Mutations in a nanobody designed against a ferredoxin family protein

The target was a ferredoxin family protein, with the sequence: MSEEKLYAGIPRREIPWYPRINYELCIGCGQCYNFCPHGVYEWDEEKDRPVVVNPYECVIGCVACGKICDQDAISFPKKEEINDLIKRLREKYAHEKGGSGPGG

The starting nanobody, numbered sequentially along its chain, was: EVQLVESGGGVVQPGGSLRLSCAASGSISSMNYMAWYRQAPGKQRELVALIASDGIIRSADSVKGRFTISRVNAKDTVYLQMNSLRPEDTALYYCYMFEDDLLTSDDYWGQGTLVTVSS

Here is the predicted structure of the unmutated complex.
């Protein structure tokens, strides 16, 4: 059974931070796959290109593979939007766990 | 702003050894990734070795068993020990570091140090 991965008490899968590949720009150089140590990518041997197979292993906020990609083929959500989402989710899960009701 | 300065490159015969150093102007303890890249003329830049903040290490297949990345946080320095050097290791070697937070992300590149392996 896989364990539910949490980020600051929030289920990781509720935070949509992961790379997206534009295959019209990707040239299959492998730099993203070779760089990321977290298993986010696997290599498609048939098409000779990277595939995002474990999106929720991506470190929230990390854009390193996008900066390494010389073709600008990798994009991420805006950090502002994710920060706002995380704040709302932290409040949601704080009220559910704390049981103290709305304050403030 | 963090500045990276590489040193230790030079001319060496095949089978020889070199140790590259990358001195950072700031603390490396906050870095998520620290790495060495290399680029030979007319070729794509290639990851040589990487160390992540949690200690995970990756190396290119072409250098496994011969090159070792390491760091000393107290010196804000990352090293590449290069043994059993071959002519195909000739390249400009760059230090790379990456750090992020939920507001910004920054990467840093050194200017490079040249390694030439020739008889």
């Amino acid at each position: 059974m896989s364990e539910e991965k949490l980020y600051a008490g929030i289920p990781r899968r509720e935070i949509p931070w992961y790379p997206r590949i534009n295959y019209e720009l990707c040239i299959g150089c492998g730099q993203c796959y070779n760089f990321c140590p977290h298993g986010v990518y696997e290599w498609d041997e048939e098409k000779d290109r990277p595939v995002v197979v474990n999106p929720y292993e991506c470190v929230i906020g990390c854009v390193a593979c996008g900066k390494i990609c010389d073709q600008d083929a990798i994009s991420f959500p805006k950090k502002e939007e994710i920060n706002d989402l995380i704040k709302r989710l932290r409040e949601k899960y704080a009220h559910e766990k704390g049981g103290s009701g709305p304050g403030g | 702003e963090v500045q990276l300065v590489e040193s230790g490159g030079g001319v060496v015969q095949p089978g020889g050894s070199l140790r590259l150093s990358c001195a950072a102007s700031g603390s490396i303890s906050s870095m998520n990734y620290m790495a060495w890249y290399r680029q030979a003329p007319g070729k794509q830049r290639e990851l040589v070795a990487l160390i992540a903040s949690d200690g995970i290490i990756r190396s290119a297949d072409s250098v496994k068993g011969r090159f070792t990345i390491s760091r000393v946080n107290a010196k804000d320095t990352v090293y590449l020990q290069m043994n059993s050097l071959r002519p195909e290791d000739t390249a400009l070697y760059y230090c790379y570091m990456f750090e992020d937070d939920l507001l910004t992300s920054d990467d840093y590149w050194g200017q490079g140090t040249l390694v030439t392996v020739s008889s």

All structures and binding outcomes described here were computed predictions, and none was measured in an assay.

Mutation of Asp101 to Asn, in the binder's CDR3, improved predicted binding. Both residues hydrogen bonded to target Lys79 through their backbone. The neighbouring Asp100 gained a salt bridge to that lysine, while binder Leu102 lost its backbone hydrogen bond to target Asn83. Removing an adjacent negative charge may have helped Asp100 pair with the lysine. This mutant became the template, the best design so far and the basis for further mutation.

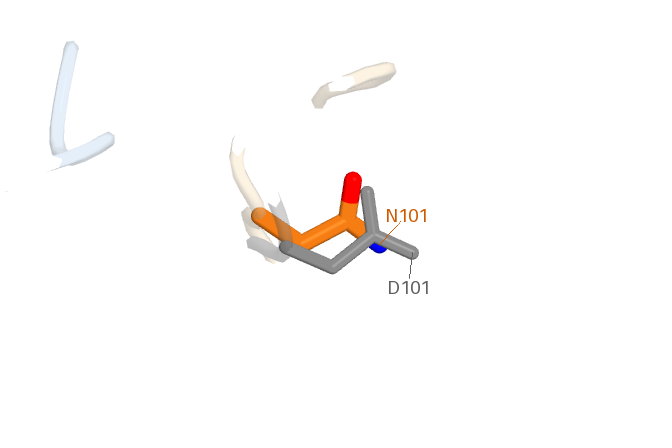
Asp101 to Asn, with no target residue near enough to draw; close-ups show the old side chain in gray, the new in orange and target residues in blue. In every panel, a dashed line is a polar contact in that particular model; only those that persist from model to model count as bonds in the text.

With Asp54 mutated to Thr in CDR2, the modelled complex seemed much more loosely bound. The aspartate had only grazed target His38, and the threonine made no steady contact. So small a change in contacts did not explain the size of the loss.

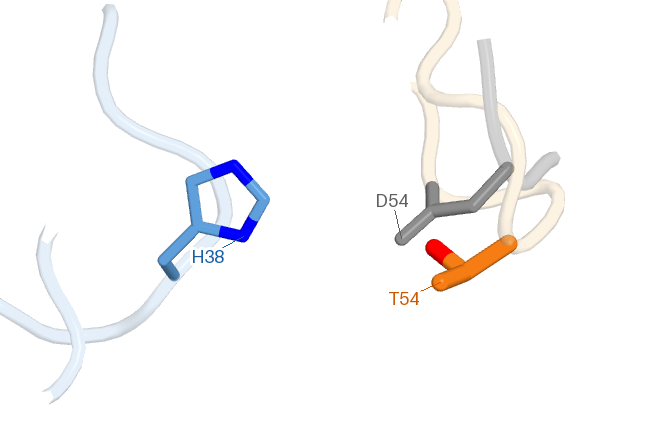
Asp54 to Thr, with target His38.

Given Tyr33 to Lys in CDR1 and Tyr96 to Met in CDR3, the mutant was expected to fall far short of the template. Binder Tyr33 had packed against target Phe35, Pro37, Cys62 and Ala64 and hydrogen bonded to His38, whereas lysine retained only Phe35 and Ala64. Binder Tyr96 had lain against target Phe35 and Ile68, but methionine met Lys67 instead. The pose shifted, and framework Arg45 lost its backbone hydrogen bond to target Gln31. Flexible chains were probably poor substitutes for rings on this largely nonpolar surface, although the two effects could not be separated.

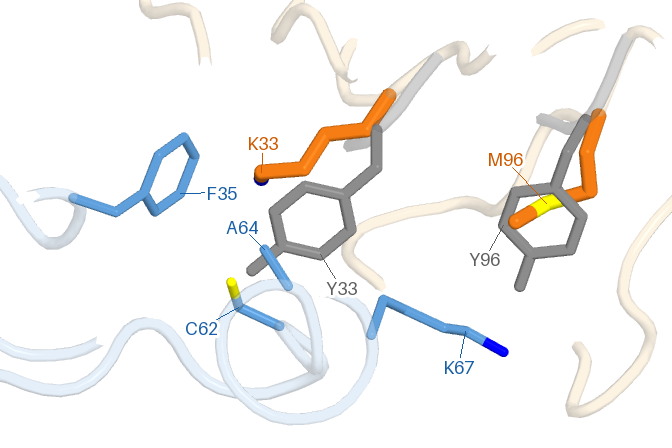
Tyr33 to Lys and Tyr96 to Met, with the old binder laid onto the new pose and target Phe35, Cys62, Ala64 and Lys67.

With Tyr33 to Asn alone, the binder appeared to underperform the template by a wide margin in the prediction. The model could not place it reliably on the target. Asparagine can form hydrogen bonds, but presumably lacked the reach and broad face with which tyrosine had spanned target Phe35, Pro37, His38, Cys62 and Ala64.

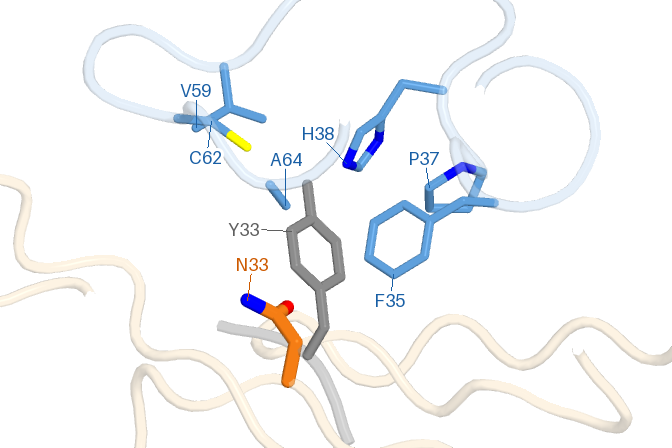
Tyr33 to Asn, laid onto the template's pose, with target Phe35, Pro37, His38, Cys62 and Ala64.

The Arg58 to Gln mutant, altered in CDR2, was predicted to lose affinity. Arginine had hydrogen bonded to the backbone of target Tyr33, Asn34 and Cys36 and packed against Asn34 and Pro37. Glutamine bonded to the backbone of Asn34, Phe35 and Cys36 and kept Pro37, but no longer reached target Tyr33. The longer, positively charged arginine probably better suited the carbonyls exposed at the end of this target helix.

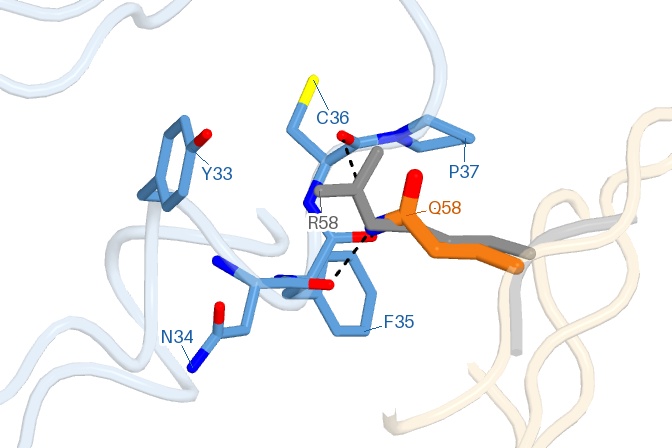
Arg58 to Gln, with target Tyr33, Asn34, Phe35, Cys36 and Pro37.

The mutant combining Asp54 to Asn with Asp107 to Leu in CDR3 was dropped for weaker predicted binding. Asn54 brushed target His38 much as aspartate had, while Leu107 gave up the contact with target Lys67. New packing elsewhere, including binder Ile56 against target Pro37, did not compensate. Losing an acid beside a lysine was a plausible cost, but position 54 could also have contributed.

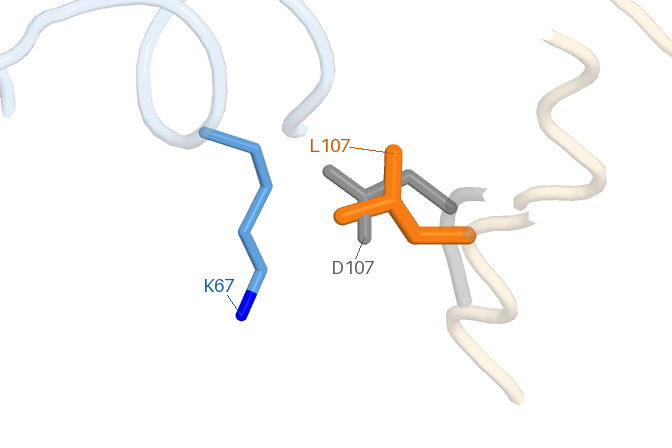
Asp107 to Leu, with target Lys67.

For Tyr33 to Thr together with Arg58 to Leu, the result was a severe deterioration in predicted binding. No dependable pose emerged. Threonine offered little of the tyrosine's packing surface, and a leucine side chain could not hydrogen bond to the target backbone as arginine had. Either loss may have been responsible.

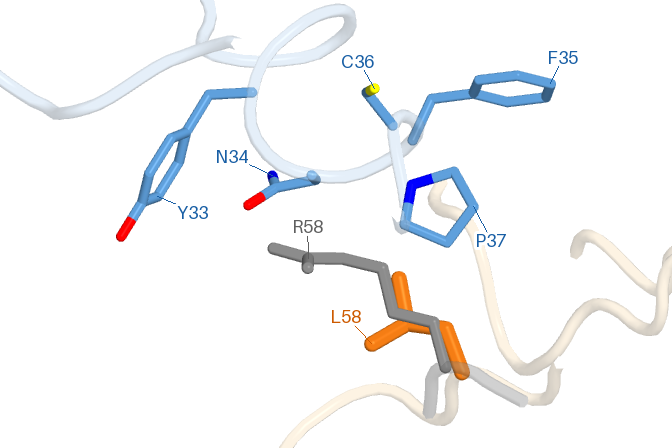
Arg58 to Leu, laid onto the template's pose, with target Tyr33, Asn34, Phe35, Cys36 and Pro37.

With Tyr96 mutated to Phe, the computed complex seemed less tightly bound. Phenylalanine packed against target Phe35 and Ile68 just as tyrosine had. Only the hydroxyl group was missing, and the contacts gave no reason for the decline.

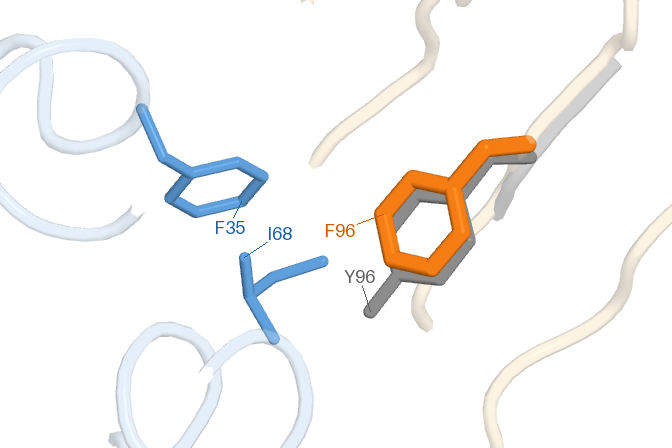
Tyr96 to Phe, with target Phe35 and Ile68.

Given Asp100 to Thr in CDR3, the mutant was expected to surpass the template. The salt bridge to target Lys79 became a hydrogen bond, and threonine also bonded to the backbone of target Gly61 and packed against Gly61 and Cys62. Binder Leu102 recovered its backbone hydrogen bond to target Asn83. A small residue bearing both a hydroxyl and a methyl group apparently fitted this target loop better than a carboxylate. The mutant became the new template.

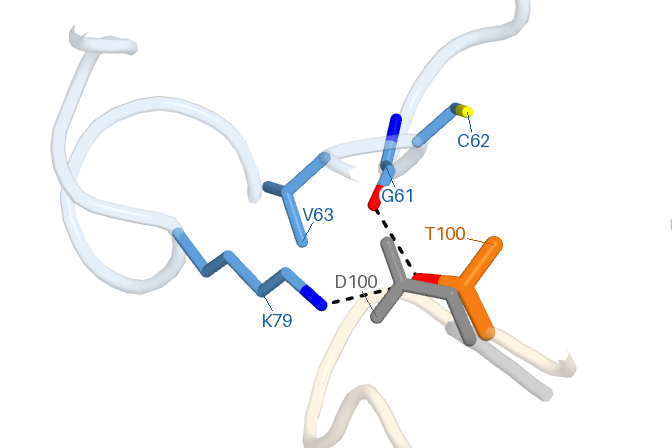
Asp100 to Thr, with target Gly61, Cys62, Val63 and Lys79.

With Ile56 to Thr in CDR2 and Tyr96 to Lys in place, the binder was predicted to do far worse than the template. Its position on the target became uncertain. Ile56 had only skimmed target Pro37 and His38, whereas Tyr96 had rested on Phe35 and Ile68. Placing a charge against those hydrophobic residues was the likelier cause, though it was not tested alone.

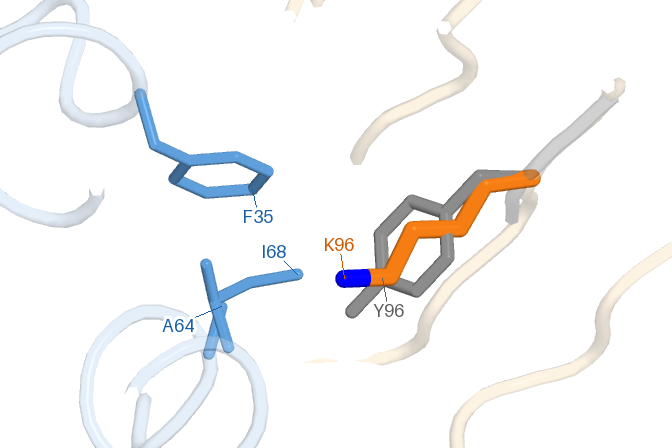
Tyr96 to Lys, laid onto the template's pose, with target Phe35, Ala64 and Ile68.

The Ser105 to Asp mutant, altered in CDR3, lost affinity in the prediction. Serine's hydrogen bond to target Lys79 became a salt bridge, and aspartate also packed against target Val63. Elsewhere, framework Tyr37 gained contact with target Ile68, and binder Tyr33 lost its packing against target His38. These mostly favorable-looking changes did not account for the result, and the template kept serine.

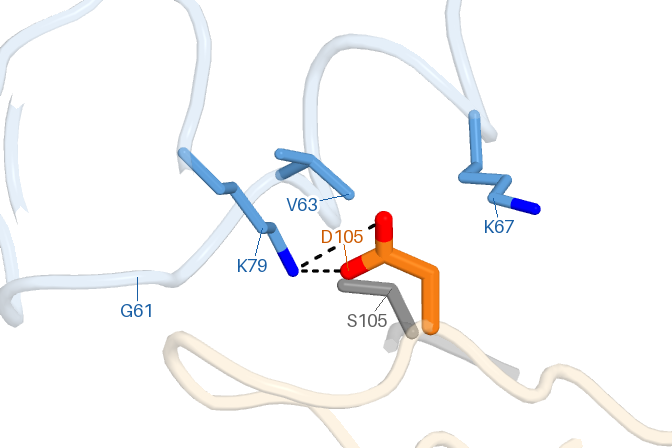
Ser105 to Asp, with target Gly61, Val63, Lys67 and Lys79.

Mutating Leu102 to Phe in CDR3 brought neither gain nor loss in predicted binding. The ring kept the packing against target Ile60 and Asn83 and reached Ile82, but the backbone hydrogen bond to Asn83 disappeared, as did some packing by binder Tyr33, Arg58 and Thr100. The site seemed to accept a larger hydrophobic residue without rewarding it, and leucine was retained.

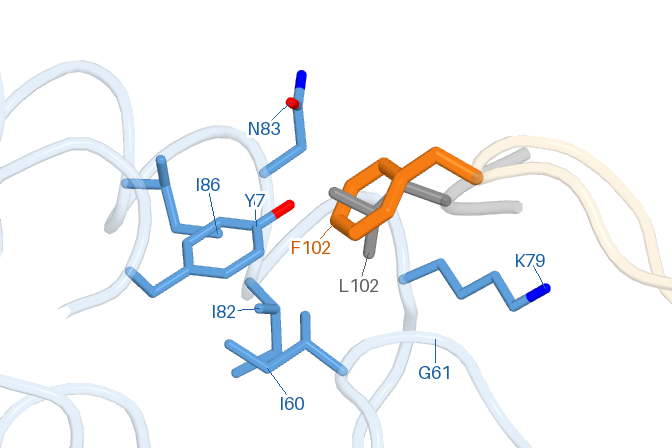
Leu102 to Phe, with target Ile60, Ile82, Asn83 and Ile86.

For Phe98 to Ile in CDR3 together with Ser105 to Asp, the outcome was improved predicted binding. Isoleucine kept the contacts with target Ala64 and Lys67 but left Val63. Asp105 packed against that valine and formed a salt bridge with target Lys79. Binder Thr100 gained a hydrogen bond to the Val63 backbone, and binder Tyr37 met target Ile68, although binder Tyr33 and Arg58 lost some packing. Since Asp105 alone had been unfavorable, Ile98 made the difference, perhaps because its smaller side chain let CDR3 settle against the target. Both mutations entered the template.

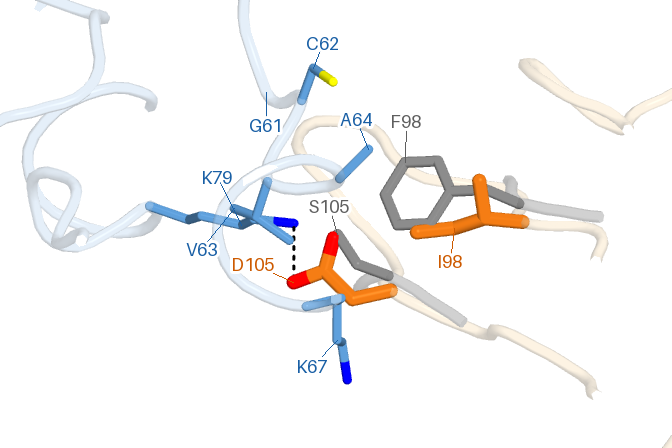
Phe98 to Ile and Ser105 to Asp, with target Val63, Ala64, Lys67 and Lys79.

With Asn101 returned to Asp, the modelled complex seemed about as tightly bound as the template. The backbone hydrogen bond to target Lys79 persisted. The earlier advantage of asparagine may therefore have depended on the acid at binder position 100, since replaced. The template was left unchanged.

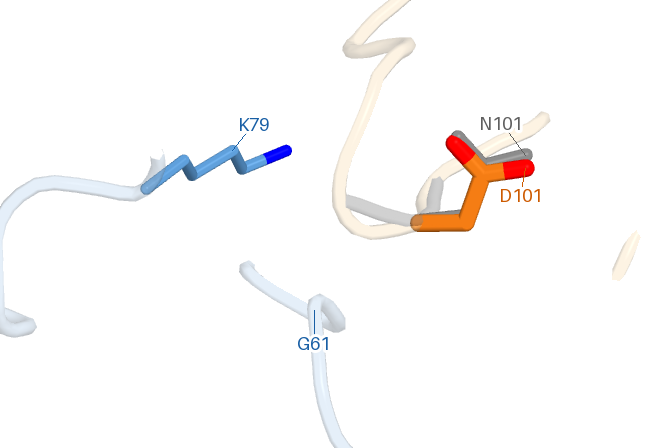
Asn101 to Asp, with target Gly61 and Lys79.

Given Asn101 to Ser, the mutant was expected roughly to equal the template. Serine made the same backbone bond to target Lys79, and binder Leu102 added packing against that lysine. A short side chain evidently sufficed for a main-chain contact, but offered no advantage, so asparagine stayed.

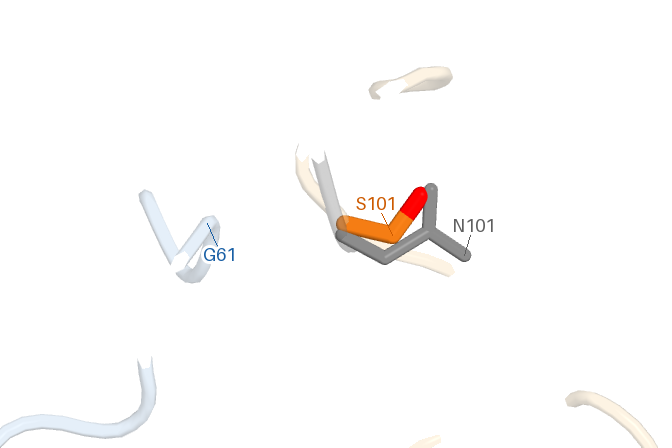
Asn101 to Ser, with target Gly61.

With Asn101 to Gln in place, the binder appeared in the model to bind less well than the template. The backbone bond to target Lys79 survived, but binder Asp105 left target Val63 and Lys79 for a salt bridge with Lys67, and binder Leu102 lost its packing against target Asn83. The longer side chain may have disturbed the arrangement of the loop.

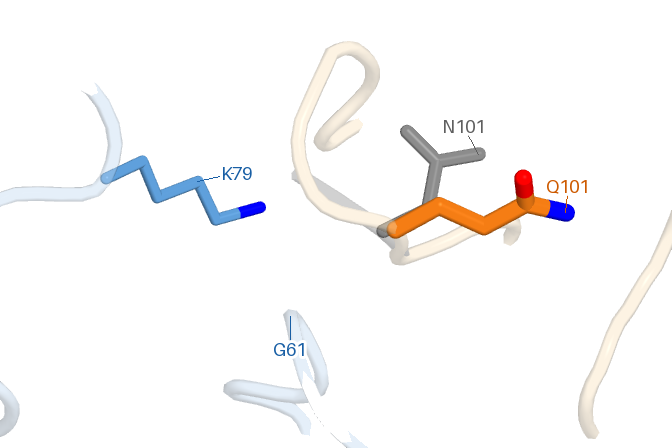
Asn101 to Gln, with target Gly61 and Lys79.

The Tyr33 to Glu mutant was predicted to lose much of its affinity. Glutamate made only glancing contact with target Phe35, His38, Cys62 and Ala64, and none with Pro37. Binder Arg45 lost its bonds to target Gln31 and Asp70, and binder Tyr37 parted from target Ile68. As with lysine, asparagine and threonine, the absence of the ring seemed to unsettle the wider interface.

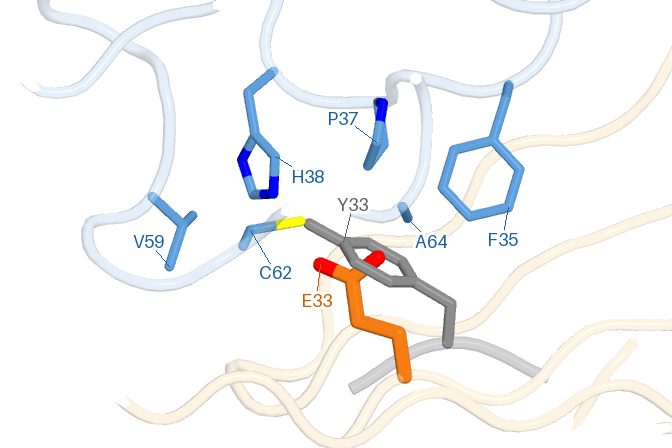
Tyr33 to Glu, with target Phe35, Pro37, His38, Cys62 and Ala64.

Tyr96 to Phe, repeated on the current template, gave no clear gain or loss in predicted binding. The ring again packed against target Phe35 and Ile68, and this time binder Asp107 gained a salt bridge with target Lys67, which may have offset any cost. The value of the hydroxyl thus appeared to depend on the background. Tyrosine was kept.

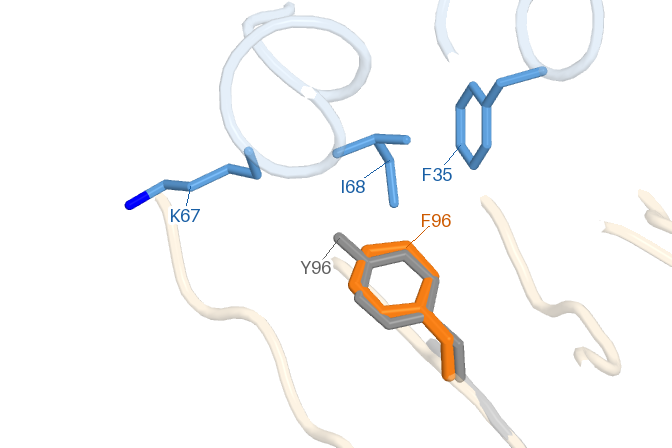
Tyr96 to Phe, with target Phe35, Lys67 and Ile68.

On reverting Asp105 to Ser, predicted binding held steady. The contacts with target Val63 and Lys79 gave way to a backbone hydrogen bond to Lys67, and binder Leu102 gained packing against target Trp17. The salt bridge was therefore dispensable, which supported Ile98 as the source of the earlier gain. The template retained aspartate.

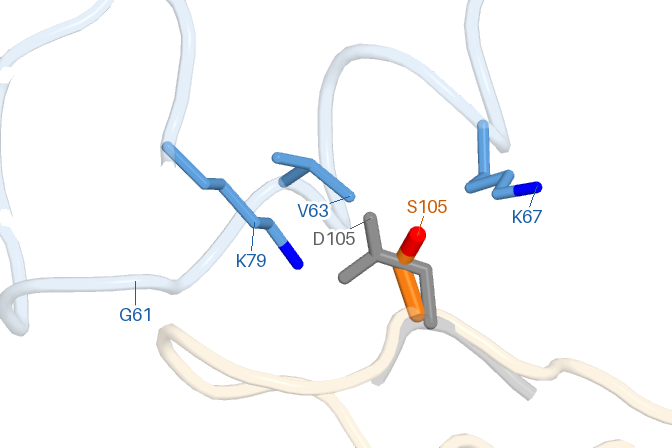
Asp105 to Ser, with target Gly61, Val63, Lys67 and Lys79.

The best design overall carried Phe98 to Ile, Asp100 to Thr, Asp101 to Asn and Ser105 to Asp, all in CDR3. It was predicted to bind far better than the starting nanobody, with a confidently modelled interface, and its sequence was: EVQLVESGGGVVQPGGSLRLSCAASGSISSMNYMAWYRQAPGKQRELVALIASDGIIRSADSVKGRFTISRVNAKDTVYLQMNSLRPEDTALYYCYMIETNLLTDDDYWGQGTLVTVSS

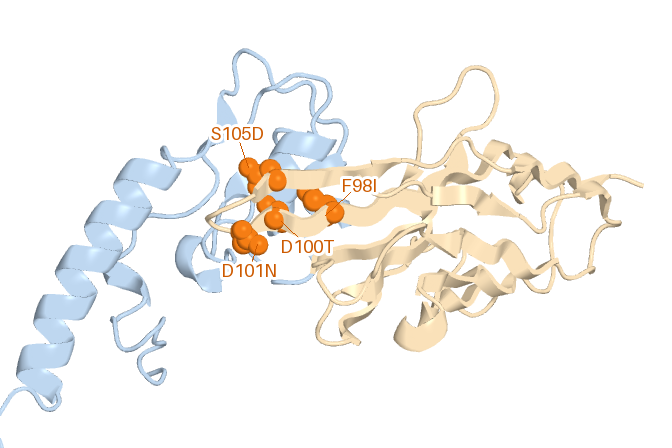
The final complex, with the target in pale blue, the binder in pale orange and the side chains that differ from the start as orange spheres.

Taken together, the predictions favored aromatic rings on either side of target Phe35. Binder position 33 called for tyrosine, which also reached target Pro37, His38, Cys62 and Ala64. Position 96 called for a ring against target Ile68, with tyrosine the safer choice. Arginine was preferred at binder position 58 for bonding to the target backbone. Framework Arg45, paired with target Asp70, and Leu50, against target Phe35 and Pro37, also supported the interface but were never varied.

Along CDR3, the predictions favored compact side chains: isoleucine at 98 against target Ala64 and Lys67, threonine at 100 against the backbone from target Gly61 to Val63, and a short residue at 101, whose backbone held target Lys79. Leucine or phenylalanine served at 102 beside target Ile60, and serine or aspartate at 105 once Ile98 was present. The aspartates at binder positions 54 and 107 were best left alone, though the reason at 54 was unclear and 107 was never changed by itself. The predictions argued against replacing either tyrosine with a small or flexible side chain, against lengthening residue 101, and against assuming that a salt bridge to target Lys79 would itself strengthen binding.